User: How does this starting antibody Fv sit on its target, a BRCT domain-containing protein from Candidatus Zambryskibacteria?

Starting design: VH: EVQLVESGGGLVQPGGSLRLSCATSGYTGRYIIMHWMRQAPGKGLEWVAGIDLAINSISYADSVKGRFTISVDKSKNTLYLQMNSLRAEDTAVYYCARPATGGKRSLSRVFGVWGQGTLVTVSS VL: DIQMTQSPSSLSASVGDRVTITCRASQDISNLLNWYQQKPGKAPKLLIYYTDRLQSGVPSRFSGSGSGTDYTLTISSLQPEDFATYYCQQGYEEPLTFGAGTKVEIK

Target: MARSIIDWFADKENKKLFARLLKQIHILPVQSRASDRGALMGKSFVLTGTLEGMSREEAKEKIRELGGKVHESVSKNTDYVIYGRDPGEKFDKAKKLEVRILNEKEFSNMLG

Backbone model:
């Protein structure tokens, strides 16, 4: 097996053919899964209240895996506030600043 | 000035199908978050369906789930409600609505702008 | 599902009266409560969102208050154009639900 491959490439005409073939073929890289991992790129999140289906740390990790950023305080630049049960002062600030609020179901839908 | 305009209502037999459309009477922003409500004659308001393209969410009232399909055609900036297997209890005026806006933000569960409504009558 | 109970179902009042309409949710909705006005043959119009925030263009005689499960719409001095049916709506979770409405009539 190895000798046959070596002999084939040792032939000058086969080297030329292979070189022309490589010029005509695009060797495509394996497509990156960056679209899945970048789905929340440029988006900022704040979590408040108690989530039923995951911990806050699990939620933060899921956001970060998709390229999102998690902050501890709400600002006018916050894209989403995710609220669970008994949301506190952060939720009130989100309503005050009219920042988009998502409940846990909507958040889960966003995560896919 | 800018209004939502529903169309496609009419009389249909039980078991039939109908597609409602919701467009603007002038140019507006893209439909990212939209809702359908309905109101049976002499009755109160009922939320029917919502679509939120920003979070990939589509939701339906239980009374219409499996029979109705909400969608948006981004190229035409048009909201649709495909209604299949219609029943007498689906008889209502159907309204499309978009969220209230606070500056550049949409308040997704606050119905800020409503269309004029289109009547759907399901009767033998 | 969150049920919204409005009281009263109808009321009669004179121009200039203070009118109060109440709305009770079957669970805490964290002030995600909106009010709409609907006149006969017309689409609903947003009055108040998030309990107490007045929509642009709505007269200041309209106000909202409440928390938890109990919410109130107040018209401080009823005007002839305020004849309508008023609906509350919770924005806490789907399905988004409305109260049955309160019809306000002139006496």
């Amino acid at each position: 097996m190895a000798r046959s491959i070596i002999d084939w490439f040792a032939d000058k005409e086969n080297k030329k053919l292979f070189a022309r073939l490589l010029k005509q073929i695009h060797i495509l890289p394996v497509q990156s899964r960056a679209s899945d991992r970048g789905a929340l790129m440029g988006k900022s999140f704040v979590l408040t209240g108690t989530l039923e289906g995951m911990s806050r740390e699990e939620a933060k990790e899921k956001i970060r895996e998709l390229g999102g950023k998690v902050h501890e305080s709400v600002s006018k630049n916050t894209d989403y506030v995710i609220y669970g049960r008994d949301p506190g002062e952060k939720f009130d600030k989100a309503k005050k600043l009219e920042v988009r609020i998502l409940n846990e179901k909507e958040f889960s839908n966003m995560l896919g | 000035e800018v209004q939502l305009v529903e169309s496609g209502g009419g009389l249909v037999q039980p078991g039939g199908s109908l597609r409602l459309s919701c467009a603007t009477s002038g140019y507006t922003g893209r439909y990212i978050i939209m809702h359908w409500m309905r109101q049976a004659p002499g009755k109160g308001l009922e939320w029917v369906a919502g679509i939120d393209l920003a979070i990939n969410s589509i939701s339906y009232a239980d009374s219409v789930k499996g029979r109705f399909t909400i969608s948006v055609d981004k190229s035409k900036n048009t909201l649709y409600l495909q209604m299949n297997s219609l029943r007498a209890e689906d008889t209502a005026v159907y309204y499309c609505a978009r969220p209230a806006t606070g500056g550049k933000r949409s308040l997704s569960r606050v119905f800020g702008v409503w269309g004029q409504g289109t009547l759907v009558t399901v009767s033998s | 599902d969150i049920q919204m109970t409005q009281s009263p179902s109808s009321l009669s009042a004179s121009v200039g009266d203070r009118v109060t309409i109440t709305c009770r949710a079957s669970q805490d909705i964290s002030n995600l409560l909106n009010w709409y006005q609907q006149k006969p043959g017309k689409a609903p119009k947003l009055l108040i969102y998030y309990t107490d925030r007045l929509q642009s263009g709505v007269p200041s005689r309209f106000s909202g208050s409440g928390s938890g499960t109990d919410y109130t719409l107040t018209i401080s001095s009823l005007q002839p154009e305020d004849f309508a049916t008023y609906y509350c709506q919770q924005g806490y979770e789907e399905p988004l639900t409305f109260g049955a409405g309160t019809k306000v009539e002139i006496k």

Model: The light chain lies against target Y83, F91 and K95 and reaches E98. The heavy chain forms salt bridges with target R100 and E106 and covers L102 and M110. Numbering runs sequentially along each chain. Every structure and binding effect here is computed rather than measured. Each round is compared with the template, the best design so far.

User: Could heavy-chain R109→N/light-chain L32→W weaken the interaction?

Model: Yes, it likely weakens it greatly. Heavy-chain R109 hydrogen-bonds to target Y83 and the I101 backbone and pairs with E106, while light-chain L32 nestles against target F91, K95 and I101. The variant cannot be placed reliably. Lost bonds or crowding by tryptophan could each be responsible.

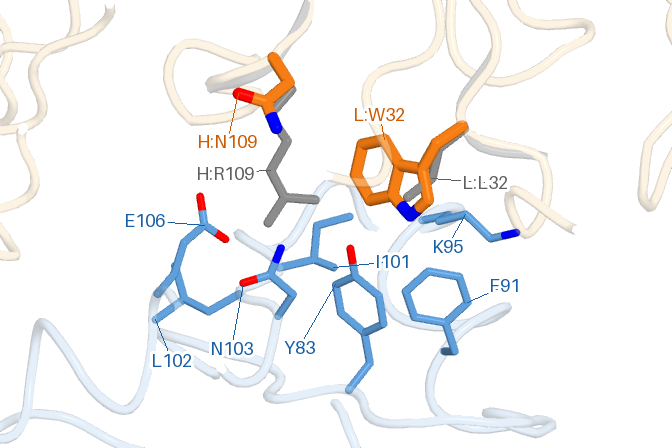
Heavy-chain R109→N/light-chain L32→W is overlaid on the template's pose near target Y83, F91, I101 and E106, with old side chains gray, new ones orange and target residues blue. Only one of the repeated predictions is pictured each time, with dashes for its possible hydrogen bonds; the discussion ignores those that don't recur across predictions.

User: How would heavy-chain R105→Q/light-chain R53→S change engagement?

Model: Predicted engagement stays about the same. Heavy-chain 105 gives up backbone bonds to target K76 and T78, and light-chain 53 loses its hold on target K95, K96 and E98. The binder shifts, and apparently manages without these arginines.

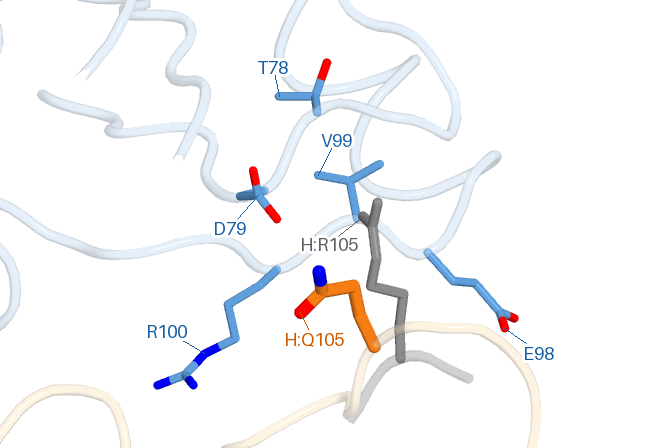
Heavy-chain R105→Q is shown in the new pose near target T78, E98 and R100.

User: Should heavy-chain S108→I/light-chain R53→Q keep, gain or lose binding?

Model: It is likely to lose binding. Heavy-chain 108 trades a hydrogen bond to target R100 for packing, light-chain 53 loses its contacts, and heavy-chain R109 loses its bond to target I101. Since the previous round tolerates removing light-chain R53, isoleucine is the likelier cause, though neither swap is isolated.

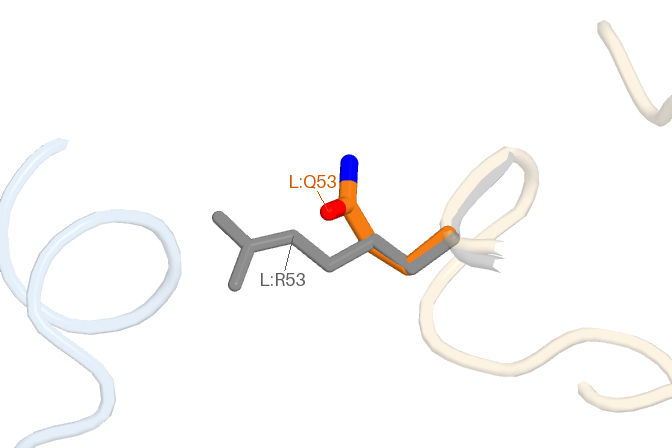
Light-chain R53→Q is shown with no target residue close enough to draw.

User: Is light-chain Y50→G a stronger or weaker binder than the template?

Model: Weaker, by prediction. The tyrosine rests against target K95, and glycine makes no lasting contact. The ring probably helps by covering the lysine's hydrocarbon stem.

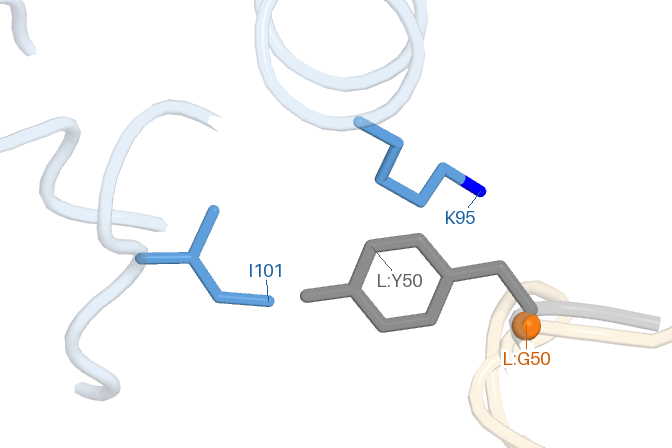
Light-chain Y50→G is shown with target K95 and I101.

User: Is heavy-chain A54→G predicted to be an improvement?

Model: No, roughly equal. Alanine only grazes target Y80 and R100, so losing its methyl seems to cost little.

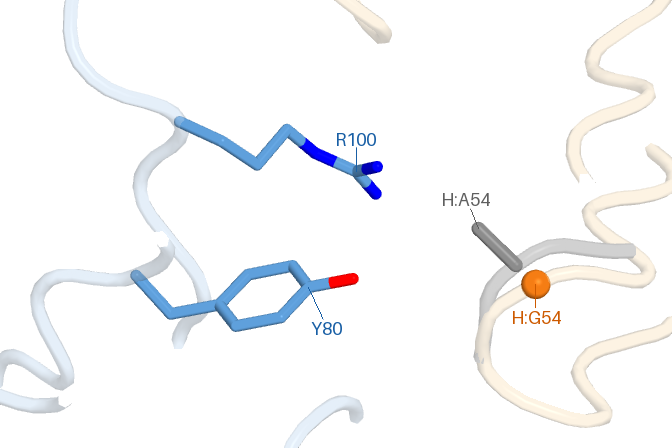
Heavy-chain A54→G is shown with target Y80 and R100.

User: Could light-chain Y50→N/Y92→F weaken the interaction?

Model: Yes, it is expected to. Light-chain F92 keeps its contacts with target Y83 and adds a backbone bond to N103, but light-chain N50 lets go of target K95. Some contacts with target K96, E98 and I101 also disappear. As with glycine, the missing ring at light-chain 50 is a plausible cause.

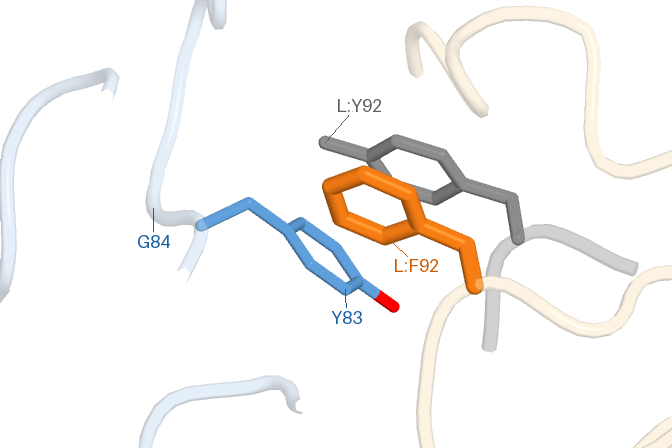
Light-chain Y92→F is shown with target Y83 and G84.

User: How would heavy-chain R30→G/G102→R change engagement?

Model: It should leave engagement about unchanged. Heavy-chain 30 has no stable contact either way. Heavy-chain R102 gains packing and a salt bridge with target E98, without evident benefit.

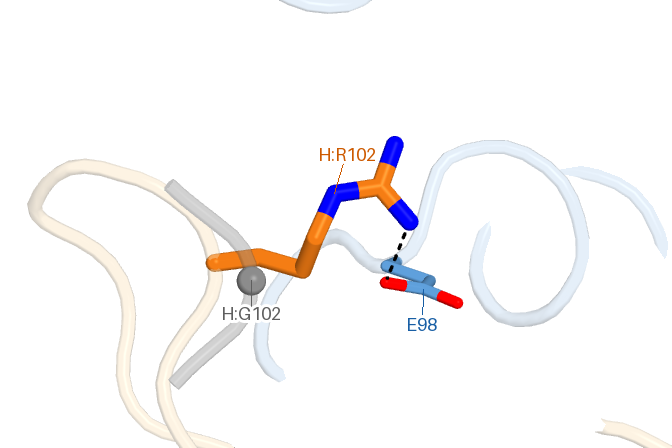
Heavy-chain G102→R is shown in the new pose beside target E98.

User: Is light-chain L32→Y expected to keep, gain or lose binding?

Model: It is predicted to lose a great deal, and no reliable pose emerges. This lone swap echoes the tryptophan round, suggesting that the space among target F91, K95 and I101 fits leucine but not a large aromatic ring.

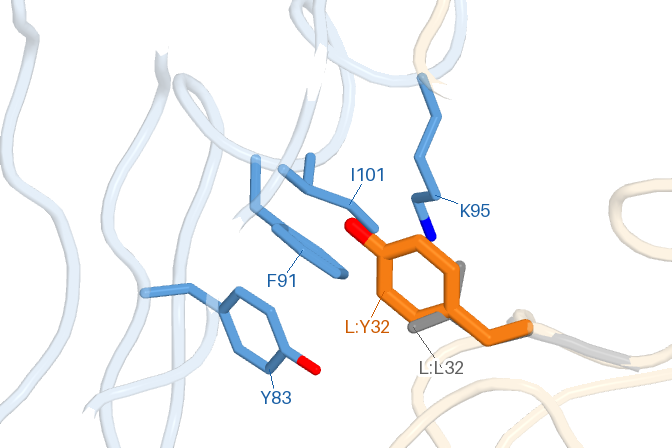
Light-chain L32→Y is overlaid on the template's pose near target Y83, F91, K95 and I101.

User: Is light-chain S30→I stronger or weaker than the template?

Model: Stronger, as modelled. Serine packs only against target F91, while isoleucine spans Y83, P87 and F91 and keeps the backbone bond to K95. The binder shifts and light-chain L32 leaves target K95, but covering this hydrophobic patch probably outweighs that. This variant becomes the template.

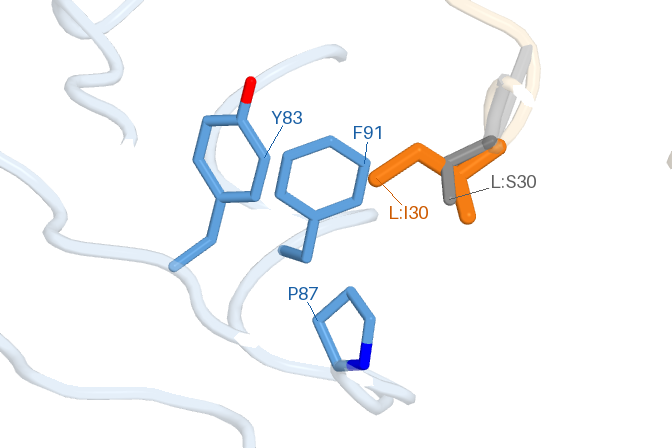
Light-chain S30→I is shown in the new pose with target Y83, P87 and F91.

User: Is heavy-chain G102→N/S106→V predicted to improve on that template?

Model: No, it is a step backward. The pose moves, heavy-chain N102 gains a hydrogen bond to target E98, and heavy-chain 106 still only brushes target R100. These contacts do not explain the decline.

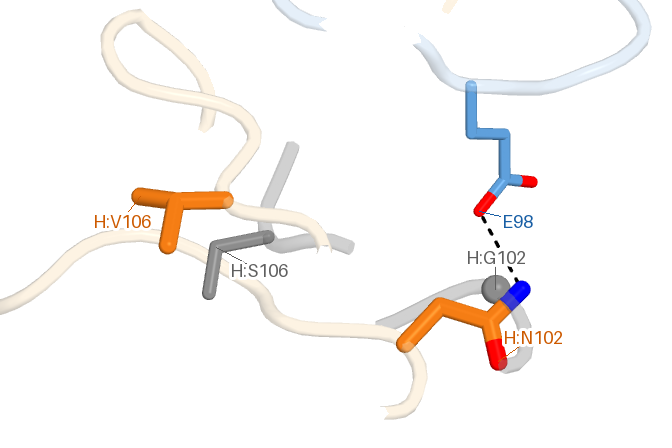
Heavy-chain G102→N/S106→V is shown with target E98.

User: Could heavy-chain I55→V/light-chain Y49→F weaken the interaction?

Model: Yes, weakening is predicted. In a shifted pose, the shorter valine keeps target L102 and M110 and adds a backbone bond to M110, but loses E106. Phenylalanine still lies against target E98 but lacks the hydroxyl that bonds to it. Either loss could matter.

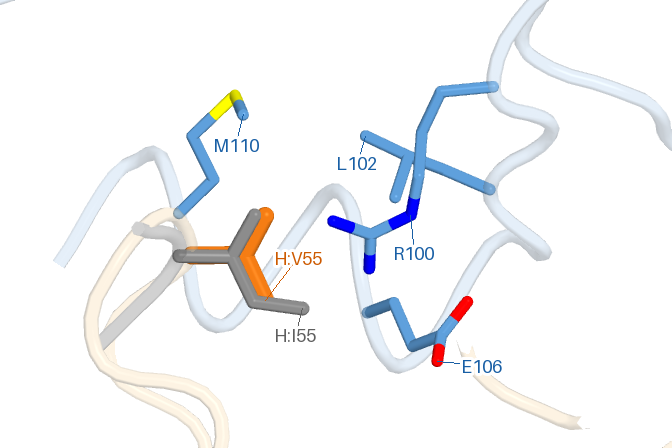
Heavy-chain I55→V is shown with target R100, L102, E106 and M110.

User: How would heavy-chain A54→D/G112→S change engagement?

Model: It should strengthen engagement, and both swaps enter the template. Where alanine hardly reaches, aspartate forms salt bridges with target K43 and R100, and both packs against and hydrogen-bonds to Y80. The binder resettles, releasing heavy-chain R105 from target K76 and T78. Heavy-chain 112 has no lasting contact before or after, so aspartate is the likelier contributor, though it is not tested alone.

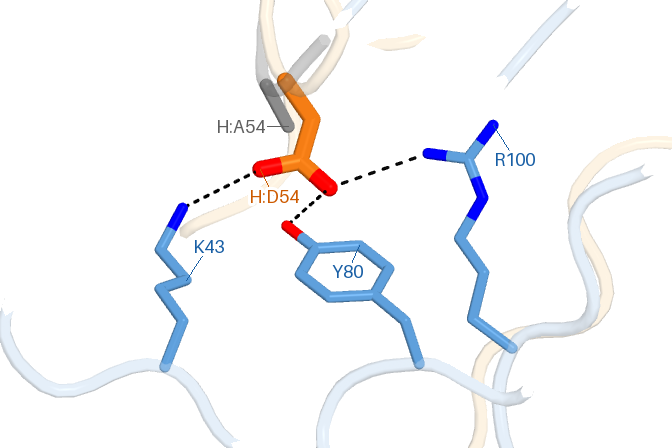
Heavy-chain A54→D is shown in the new pose with target K43, Y80 and R100.

User: Should heavy-chain S57→F/G102→R keep, gain or lose binding?

Model: It is expected to gain binding, and both swaps carry forward. Serine merely skims target N109, whereas phenylalanine lies across K105, E106 and N109. Heavy-chain R102 finds no steady partner here, which points to the ring's cover of this helix as the probable source. Heavy-chain I55 also gains target Y80, and heavy-chain R105 bonds to the target L97 backbone, so credit remains uncertain.

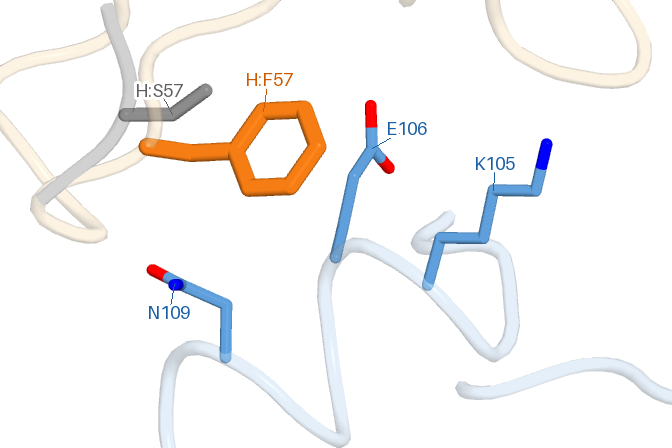
Heavy-chain S57→F is shown with target K105, E106 and N109.

User: Is heavy-chain D54→Q/light-chain G91→N stronger or weaker than the template?

Model: Neither; it is predicted to be about on par, so the template stays. Glutamine keeps the contacts with target Y80 and replaces the R100 salt bridge with a hydrogen bond. Light-chain 91 only grazes target Y83 either way. Polar reach at heavy-chain 54 may therefore matter more than charge.

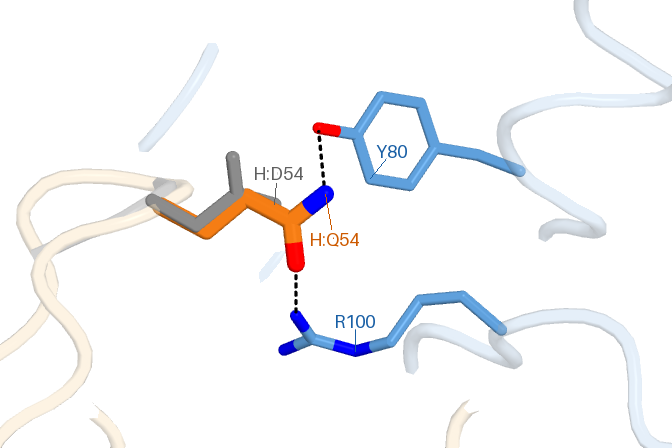
Heavy-chain D54→Q is shown in the new pose with target Y80 and R100.

User: Which design comes out best overall?

Model: The one carrying light-chain S30→I and heavy-chain A54→D/S57→F/G102→R/G112→S. It is predicted to bind far better than the start, with a confidently modelled interface.

Final design: VH: EVQLVESGGGLVQPGGSLRLSCATSGYTGRYIIMHWMRQAPGKGLEWVAGIDLDINFISYADSVKGRFTISVDKSKNTLYLQMNSLRAEDTAVYYCARPATRGKRSLSRVFSVWGQGTLVTVSS VL: DIQMTQSPSSLSASVGDRVTITCRASQDIINLLNWYQQKPGKAPKLLIYYTDRLQSGVPSRFSGSGSGTDYTLTISSLQPEDFATYYCQQGYEEPLTFGAGTKVEIK

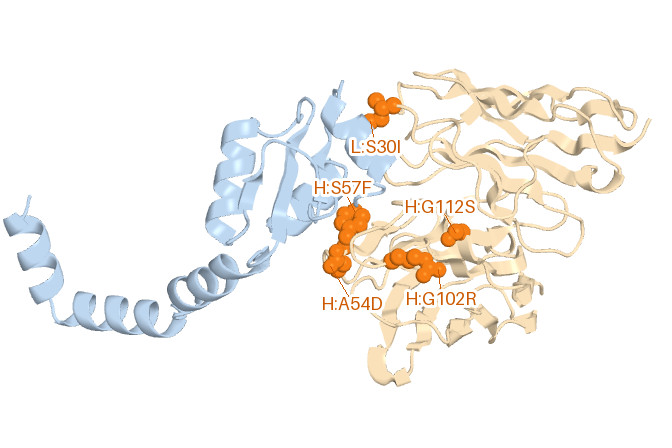
The whole final complex shows the target in pale blue and the binder in pale orange, with side chains that differ from the start as orange spheres.

User: What does this target want from a binder?

Model: On the light chain, the predictions favor a hydrophobic side chain at 30 against target Y83, P87 and F91, leucine at 32, and tyrosine at 50 over target K95. On the heavy chain, they favor a polar residue at 54 that reaches target Y80 and R100, and an aromatic ring at 57 along target K105, E106 and N109, though both lessons come from paired swaps.

With the same caveat, they favor keeping heavy-chain I55 for packing, and heavy-chain S108, heavy-chain R109 and light-chain Y49 for hydrogen bonds. Extra polar contacts from heavy-chain 102 to target E98 show no clear benefit. The predictions argue against removing the ring at light-chain 50 and, most strongly, against a bulky aromatic at light-chain 32.